# Working through a minibinder interface on a Desulfovibrionales restriction enzyme domain protein

A methionine on one of the target's helices sits in the middle of this site, where side chains from two binder helices and the loop between them converge. The target is a Type I restriction enzyme R protein N-terminal domain-containing protein from Desulfovibrionales, and the sequence may cover just one domain.

Target sequence: MHEVKFDQVIQDYLTGKDLQMTTYEDIRQALARILVEEKGYPVQNIKPRYKLPLGLDDIDYTINLDFLVTIDEQPAMILGFCPGAVSTYITQYVSAARIFPGGPVPFVLVTDSTDAALVRVKDKKEICRGYHCIPTWQHLQEIFKECPPCTFTTERQLKEKRVAHAMFALSDGYCSSSCEITSDKSQADS

Starting 66-residue minibinder: MEDLDKEEFLKFVKKVLKILKVVKKLDDNDFNDEEIYEIAYAFVTNRFPEYGDKDEFKKLFEKYYN

Computed backbone of the complex, before any changes:
């Protein structure tokens, strides 16, 4: 599934910056509004279009995450849009969460805009299923406070980086066009 | 025309299954064959929705995954 760029410009809800309209950008903007207006997330705790360099010696690859939510400047949850069945995308987001600099991100929320899975990263457990599982800000803070620290060996982290690379590369066509406005308007859909 | 589309479809199926086989080898405890089947089917039908017959895909999975 590939994301198509349009000539239309929209204003990013979270940052106020101009964005080029794309196939899924409306969905990302709607998710941002839900987080703030319905679920009570402070705008400053949501980082849109977060770039996570993979950190493999033999591969130069950067993972694009739709949203990173922080609590007291600590990563608390990755929120990812997927253009297919939610369960299909859980593995790549959990692997991305496990390889974060400074330690694993404890939660992942994957959604296709009609369904969602909230997943605890430590054990890859789906703790809630359904679009209602996008946690309120208060609930996220509660489960974040209760979550025990987890670490992975260097060997396990390398394996997780390889999993994240393979899975995100397989699906990479739908997220790569979410951009702030630039001078390049000639990109063709492939 | 349909022959070219089918060639592209089969090429993509093989690519998806090759990637997923590598992924399973790197992280055996988080990945089982049923998950790989469901992931492969989702990626393939998202890209080529006209080739979404499950019986046909199951044959391709058995042929190219193992």
């Amino acid at each position: 599934m590939h994301e198509v760029k349009f000539d239309q410009v929209i204003q990013d809800y979270l940052t106020g910056k101009d964005l080029q309209m794309t196939t899924y950008e409306d969905i990302r903007q709607a998710l941002a509004r839900i987080l703030v207006e319905e679920k009570g997330y402070p705008v400053q705790n949501i980082k849109p279009r977060y770039k996570l360099p993979l950190g493999l010696d033999d591969i130069d690859y950067t993972i694009n995450l739709d949203f990173l939510v922080t609590i007291d400047e600590q990563p608390a949850m990755i929120l990812g849009f997927c253009p297919g069945a939610v369960s299909t995308y859980i593995t790549q987001y959990v692997s991305a969460a496990r390889i974060f600099p400074g330690g694993p991100v404890p939660f992942v929320l994957v959604t296709d805009s009609t369904d969602a899975a909230l997943v605890r990263v430590k054990d890859k457990k789906e703790i809630c299923r359904g679009y209602h599982c996008i946690p309120t800000w208060q609930h996220l803070q509660e489960i974040f406070k209760e979550c025990p620290p987890c670490t992975f060996t260097t060997e396990r982290q390398l394996k997780e980086k390889r999993v994240a690379h393979a899975m995100f590369a397989l699906s990479d066509g739908y997220c790569s066009s979410s951009c702030e406005i630039t001078s390049d308007k000639s990109q063709a859909d492939s | 025309m349909e022959d070219l589309d089918k060639e592209e479809f089969l090429k993509f199926v093989k690519k998806v299954l090759k990637i997923l086989k590598v992924v399973k080898k790197l992280d055996d405890n988080d990945f089982n064959d049923e998950e790989i089947y469901e992931i492969a089917y989702a990626f393939v039908t998202n890209r080529f929705p006209e080739y979404g017959d499950k019986d046909e895909f199951k044959k391709l999975f058995e042929k190219y995954y193992n």

All structures and outcomes here are computed rather than measured, so real binding may differ.

That methionine is target M167. In the starting model, binder helix 1 lies along target V163, A166, M167 and L170. The binder's loop passes target T91 and K124, and helix 2 covers target T88 and Y89. Every replacement is in the binder, and each mutant is compared with the baseline, meaning the best design so far.

## The loop and helix 2

Per the model, N29D moves binding neither up nor down. Neither side chain keeps a steady hold on the target from this loop position, so the added charge probably has little to interact with. The starting design remains the baseline.

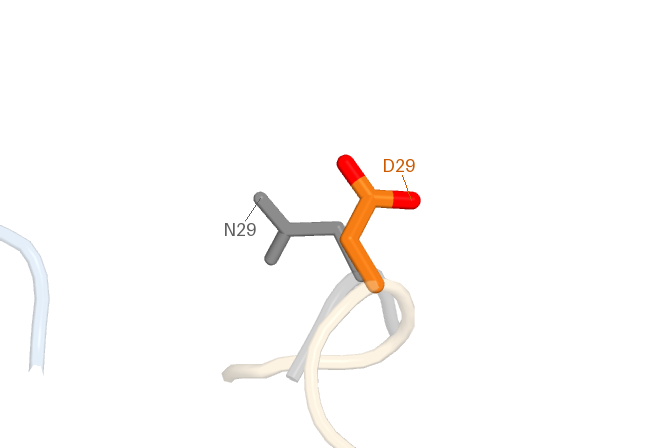
N29D, with the old side chain in gray and the new one in orange; target residues, blue in other close-ups, are too distant to be drawn. Here and below, any dashes link polar atoms that lie close in one sampled model; the description keeps to bonds found in a majority of the models.

With N46L, binding would probably be unchanged. The asparagine, on helix 2, only grazes target M1, P83, G84 and Y89, whereas leucine settles against target P83 and Y174. Closer nonpolar contact brings no evident benefit here, and N46 stays.

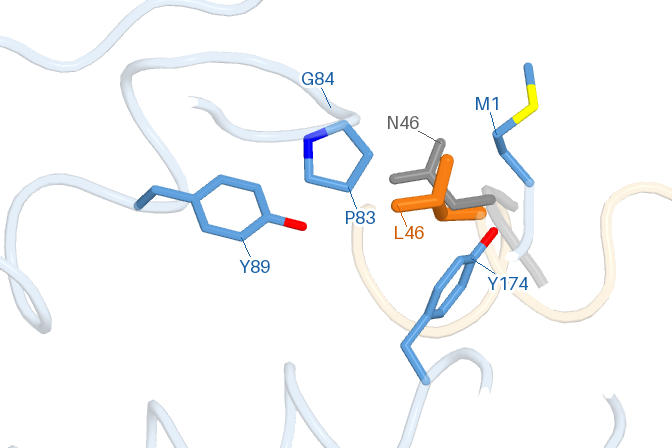
N46L beside target M1, P83, G84, Y89 and Y174.

The F43Y mutant's affinity is estimated to be close to the baseline's. Binder F43 rests among target T88, Y89, L170 and S171. Tyrosine keeps only the L170 contact but adds a hydrogen bond to target Q92. The polar gain may simply offset the lost packing, and the replacement is not kept.

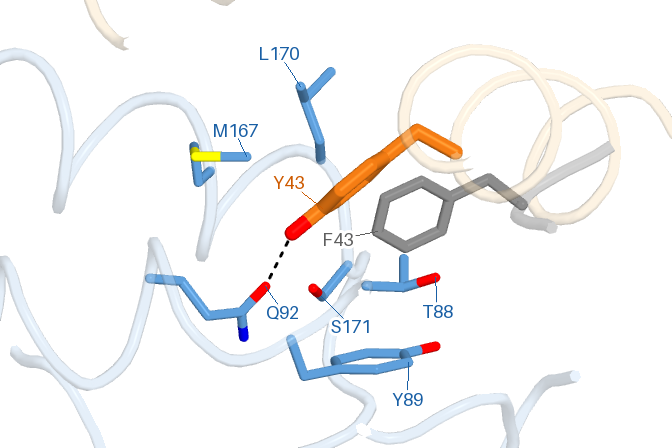
F43Y among target T88, Y89, Q92, M167, L170 and S171.

## Helix 1 around target V163

V23I is predicted to bind no differently from the baseline. Isoleucine meets target V163 and M167 just as valine does, while binder L20 loses its contact with M167. There seems to be room for an extra methyl group but no net reward for it, so valine stays.

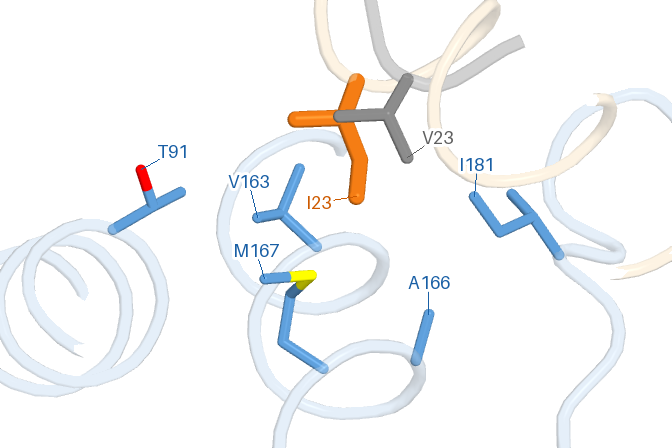
V23I with target T91, V163, A166, M167 and I181.

D27L seems, in the model, to favor complex formation. The aspartate touches target V163 but puts a negative charge near target E160. Leucine keeps V163 and also lies against target R156 and E160, whose side chains have nonpolar stems. Binder L26 shifts from target R162 to K159 and V163, and binder F43 loses target Y89. Relief of charge repulsion and better packing could both contribute. D27L becomes the baseline.

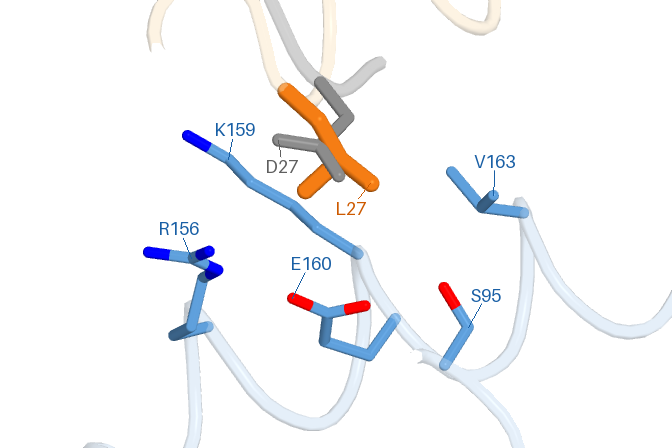
D27L near target S95, R156, K159, E160 and V163.

## Binder positions 26 and 46 and the interface margins

Together, N46V and R47L are predicted to hinder binding severely. In the baseline, binder N46 brushes target M1 and Y174, and its helix 2 neighbor R47 has no lasting target contact. The mutant cannot be placed on the target with confidence, so there are no new contacts to interpret. The sparse old ones do not explain such a large drop, and this pair alone cannot tell us which replacement matters. Both are discarded.

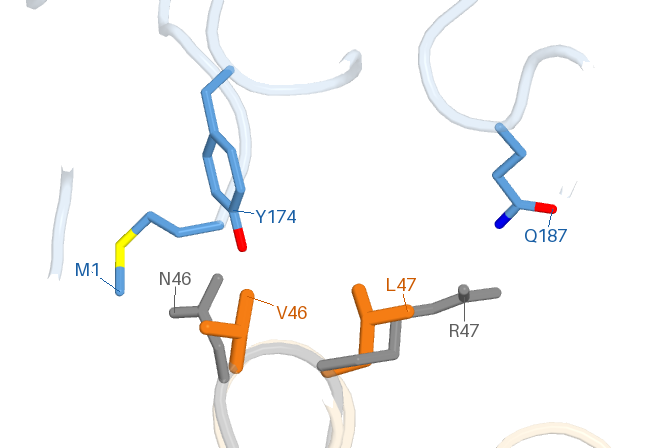
N46V and R47L laid onto the earlier design's pose, with target M1, Y174 and Q187.

After L26Q, modelled binding moves downward. Binder L26, on helix 1, lies against target K159 and V163. Glutamine retains V163 and hydrogen-bonds to target R162, but gives up K159, and binder D30 loses its backbone hydrogen bond to target K124. The new polar contact apparently does not make up for leucine's fit, so the baseline stands.

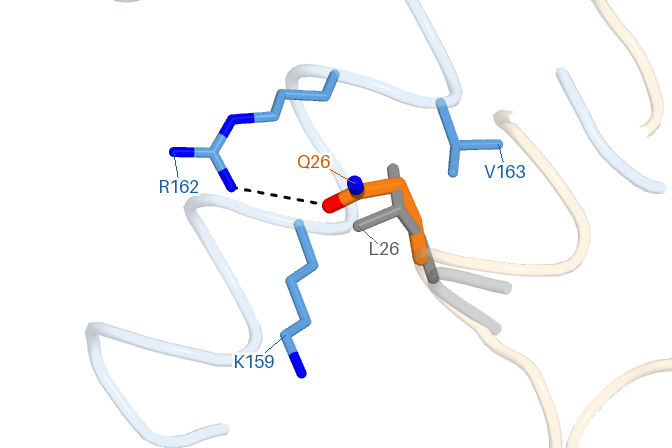
L26Q next to target K159, R162 and V163.

Making L4Y and L26E together would probably compromise binding. Binder position 4 stays clear of the target with either side chain. Glutamate at 26 leans on target R162 and forms a salt bridge with it, but leaves K159 and V163. Binder D30 also loses its packing and backbone hydrogen bond with target K124. The contacts point toward position 26, although the pair does not isolate it. Neither replacement is kept.

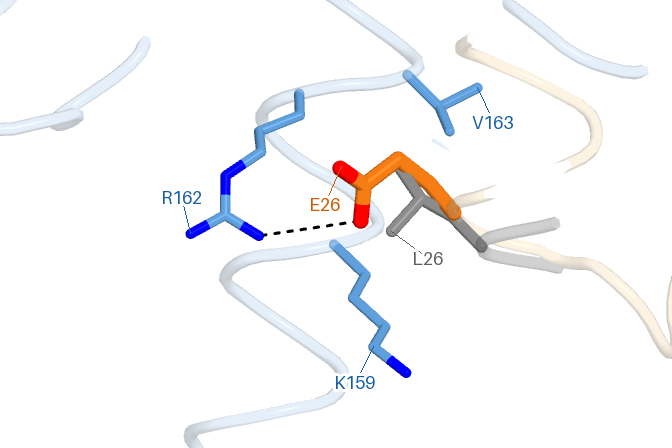
L26E in the L4Y/L26E mutant, with target K159, R162 and V163.

For K15L, estimated affinity is about that of the baseline. Neither lysine nor leucine engages the target steadily from this helix 1 position, and a greasier side chain presumably gains nothing without a surface to cover. K15 stays.

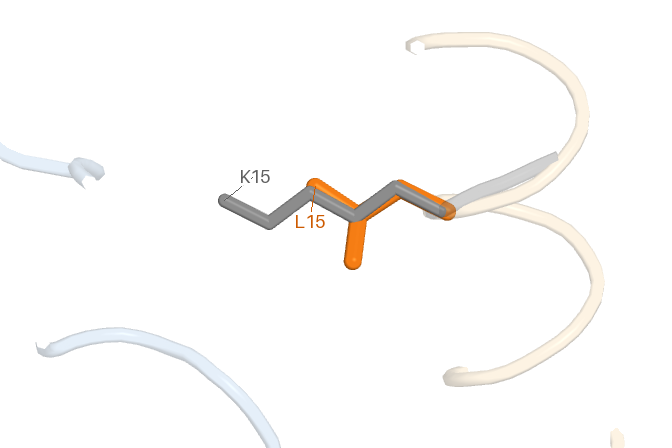
K15L, with the old binder laid onto the new pose and no target residue near enough to draw.

N46V by itself is computed to bind much as the baseline does. Glancing contacts with target M1 and Y174 give way to equally light ones with G84 and Y89, and binder D30 loses its backbone hydrogen bond to target K124. That bond therefore looks dispensable. The result also suggests that the N46V/R47L drop comes from R47L or from the combination. The baseline is unchanged.

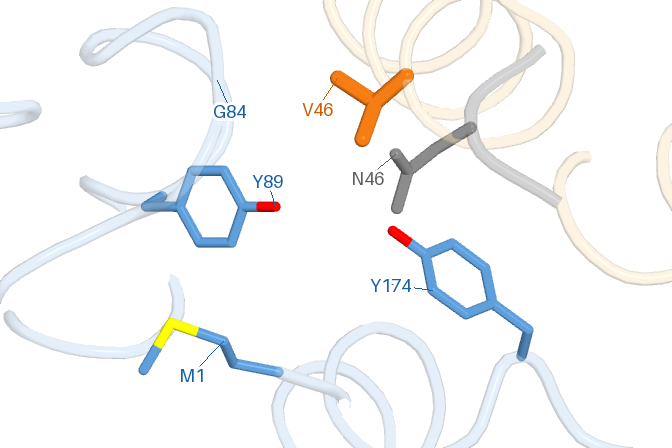
N46V with target M1, G84, Y89 and Y174.

On its own, L26E appears to disfavor complex formation in the model. Glutamate again forms a salt bridge with target R162, this time keeping K159 but still losing V163. L4Y is thus not needed to account for the earlier decline. A likely reason is that a salt bridge must pay for stripping water from both charges, and so can be worth less than the nonpolar contact it displaces. L26 is retained.

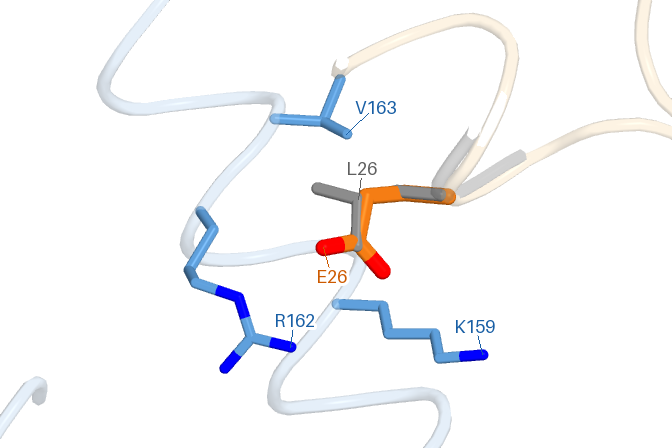
L26E alongside target K159, R162 and V163.

Combining L26I with R47Y is expected to hinder binding. Isoleucine reaches the same target residues as leucine, K159 and V163, and the tyrosine finds target Y174 where arginine has no steady partner. Binder F12 also gains target Y174, and binder N46 gains target G84. Against that, binder L27 loses target R156, and binder D30 loses its packing and backbone hydrogen bond with target K124. The contacts do not clearly explain the decline or assign it to either replacement, and both are dropped.

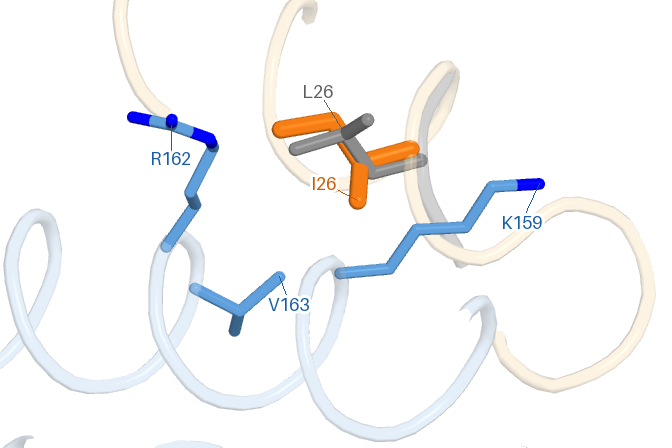
L26I in the L26I/R47Y mutant, with target K159, R162 and V163.

With L26E and N46V together, predicted binding falls steeply. The baseline has binder L26 against target K159 and V163 and binder N46 skimming target M1 and Y174, but the mutant yields no reliable bound arrangement. Separately, L26E gives a plain predicted loss and N46V none, so the pair does worse than its parts suggest. Perhaps a change tolerated at one margin becomes costly once the other is weakened. The baseline holds.

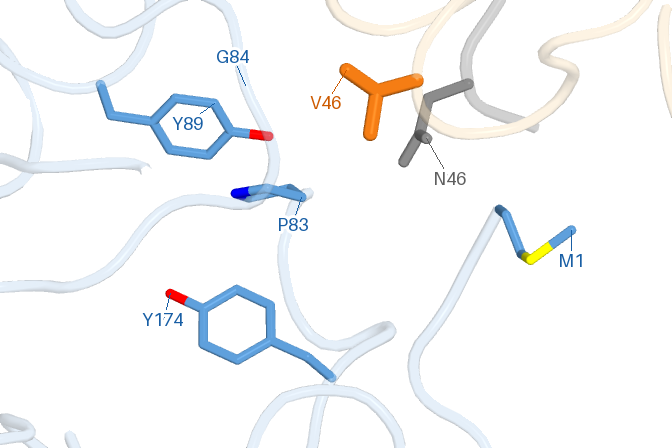
N46V in the L26E/N46V mutant, with target M1, P83, G84, Y89 and Y174.

## The target's stripe from V163 to L170

V23E would probably compromise binding badly. The binder's valine sits against target V163 and M167, and with glutamate the model finds no convincing placement for the binder. Since isoleucine is tolerated here, the likely problem is forcing a carboxylate against a nonpolar surface. V23 stays.

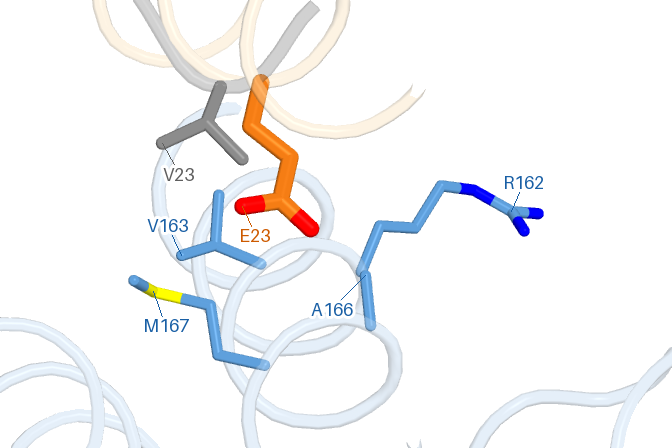
V23E with target R162, V163, A166 and M167.

The F12Y mutant's affinity is estimated to be higher than the baseline's. Both rings reach from helix 1 to target L170. Elsewhere, binder F43 regains target Y89, while binder L27 loses target R156 and E160. The added hydroxyl has no evident partner in this model, so the local contacts do not explain the gain, though a small shift in how the binder sits might. F12Y joins D27L in the baseline.

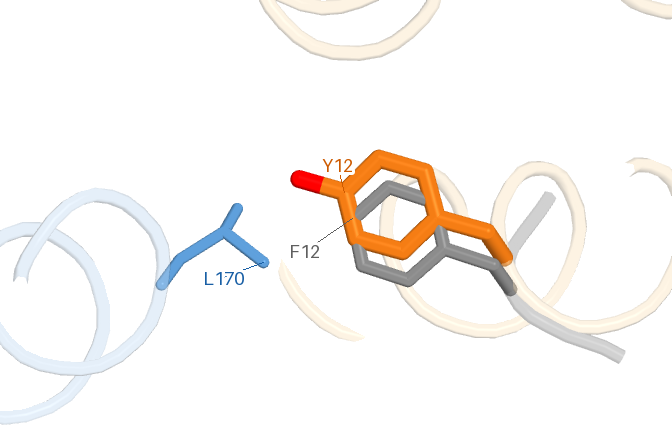
F12Y beside target L170.

The I19L/N46M mutant is predicted to be a weaker binder than this baseline. Binder position 19 touches target L170 either way. Binder N46, however, now hydrogen-bonds to target Y174 and the backbone of target M1, and methionine exchanges those bonds for contact with target P83. Binder L27 picks up target E160, and binder F43 picks up target T88. The lost hydrogen bonds are a plausible cause, but the altered shape at 19 cannot be excluded. Neither replacement carries forward.

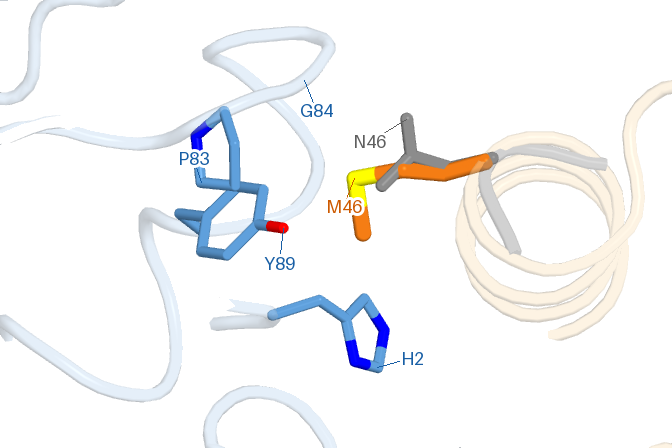
N46M in the I19L/N46M mutant, with the old binder laid onto the new pose, near target H2, P83, G84 and Y89.

L27V looks likely to disfavor complex formation, according to the model. Valine still touches target V163, as leucine does, but binder F43 loses target Y89. Both side chains avoid the original charge repulsion, so being uncharged is apparently only part of the story, and leucine's longer reach or different branching may matter too. L27 stays.

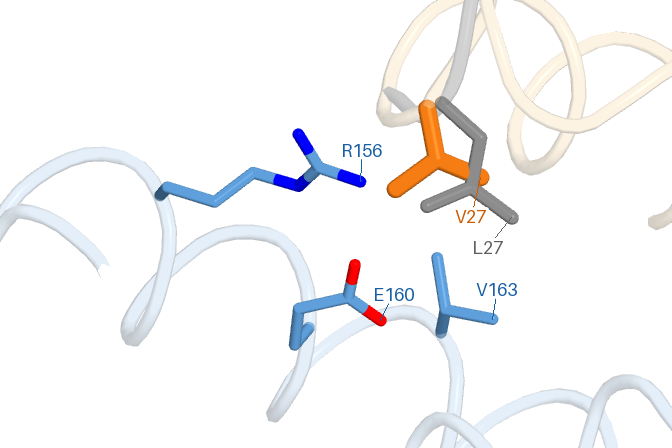
L27V, with the old binder laid onto the new pose, near target R156, E160 and V163.

## Helix 2 over target T88 and T91

Together, E35K and I39T are predicted to help binding. Binder E35 hydrogen-bonds to target T91 and forms a salt bridge with target K124, while lysine has no steady partner. Binder I39 rests on target T88 and M167, which the smaller threonine only just reaches. Binder L20 also loses target M167, and binder D30 loses its salt bridge to target R156.

The gains are on helix 1: binder Y12 now hydrogen-bonds to the backbone of target L170, binder K15 lies against that same leucine, and binder I19 meets target A166. Loosening helix 2 may let helix 1 seat better, but that is an inference, and neither replacement can be credited alone. Both are kept.

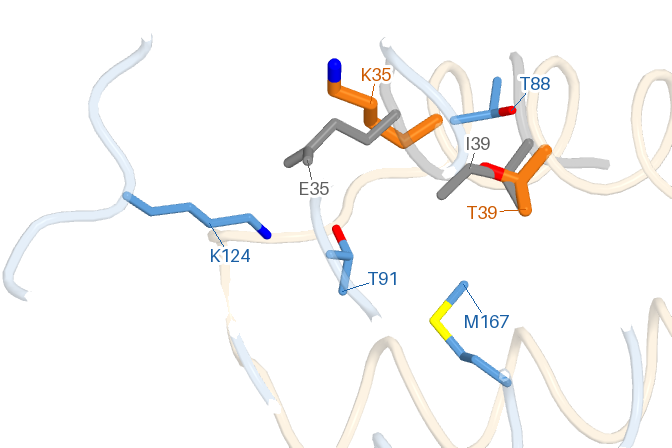
E35K and I39T with target T88, T91, K124 and M167.

## The interface as a whole

The best design overall carries F12Y, D27L, E35K and I39T. It is predicted to bind far better than the starting design, and its interface is modelled with confidence.

Final sequence: MEDLDKEEFLKYVKKVLKILKVVKKLLDNDFNDEKIYETAYAFVTNRFPEYGDKDEFKKLFEKYYN

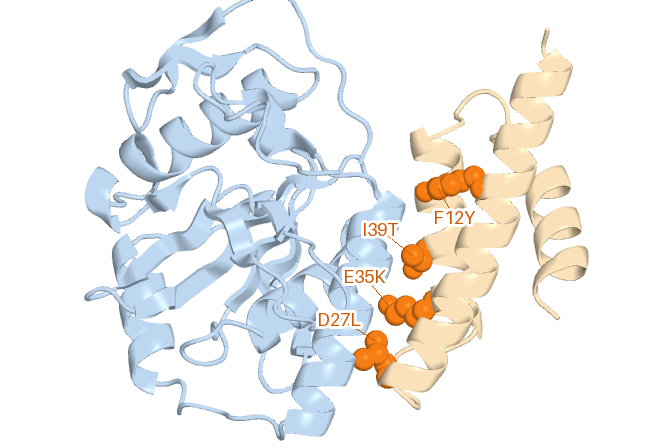
The whole final complex, with the target in pale blue, the binder in pale orange, and the F12Y, D27L, E35K and I39T side chains as orange spheres.

The predictions favor a binder that covers target V163, A166, M167 and L170 with nonpolar side chains. On helix 1, that means I19, valine or isoleucine at 23, and leucine at both 26 and 27. Tyrosine is preferred to phenylalanine at 12, where it ends up bonded to the backbone of target L170.

From the binder's loop, F31 covers target T91 and M167, and on helix 2, A42 meets target T88, although neither is varied here. Binder position 43 accepts phenylalanine or tyrosine, with the final F43 touching target Y89, M167, L170 and S171. Binder K35 and T39 are favored as a pair despite making little direct contact.

The predictions argue against acidic side chains at binder positions 23, 26 and 27, against trading L26 for a polar link to target R162, and against shortening L27 to valine. Binder N46 tolerates leucine or valine alone in earlier baselines, but every double mutant involving 46 or 47 has weaker predicted binding, so keeping N46 and R47 is the better-supported choice.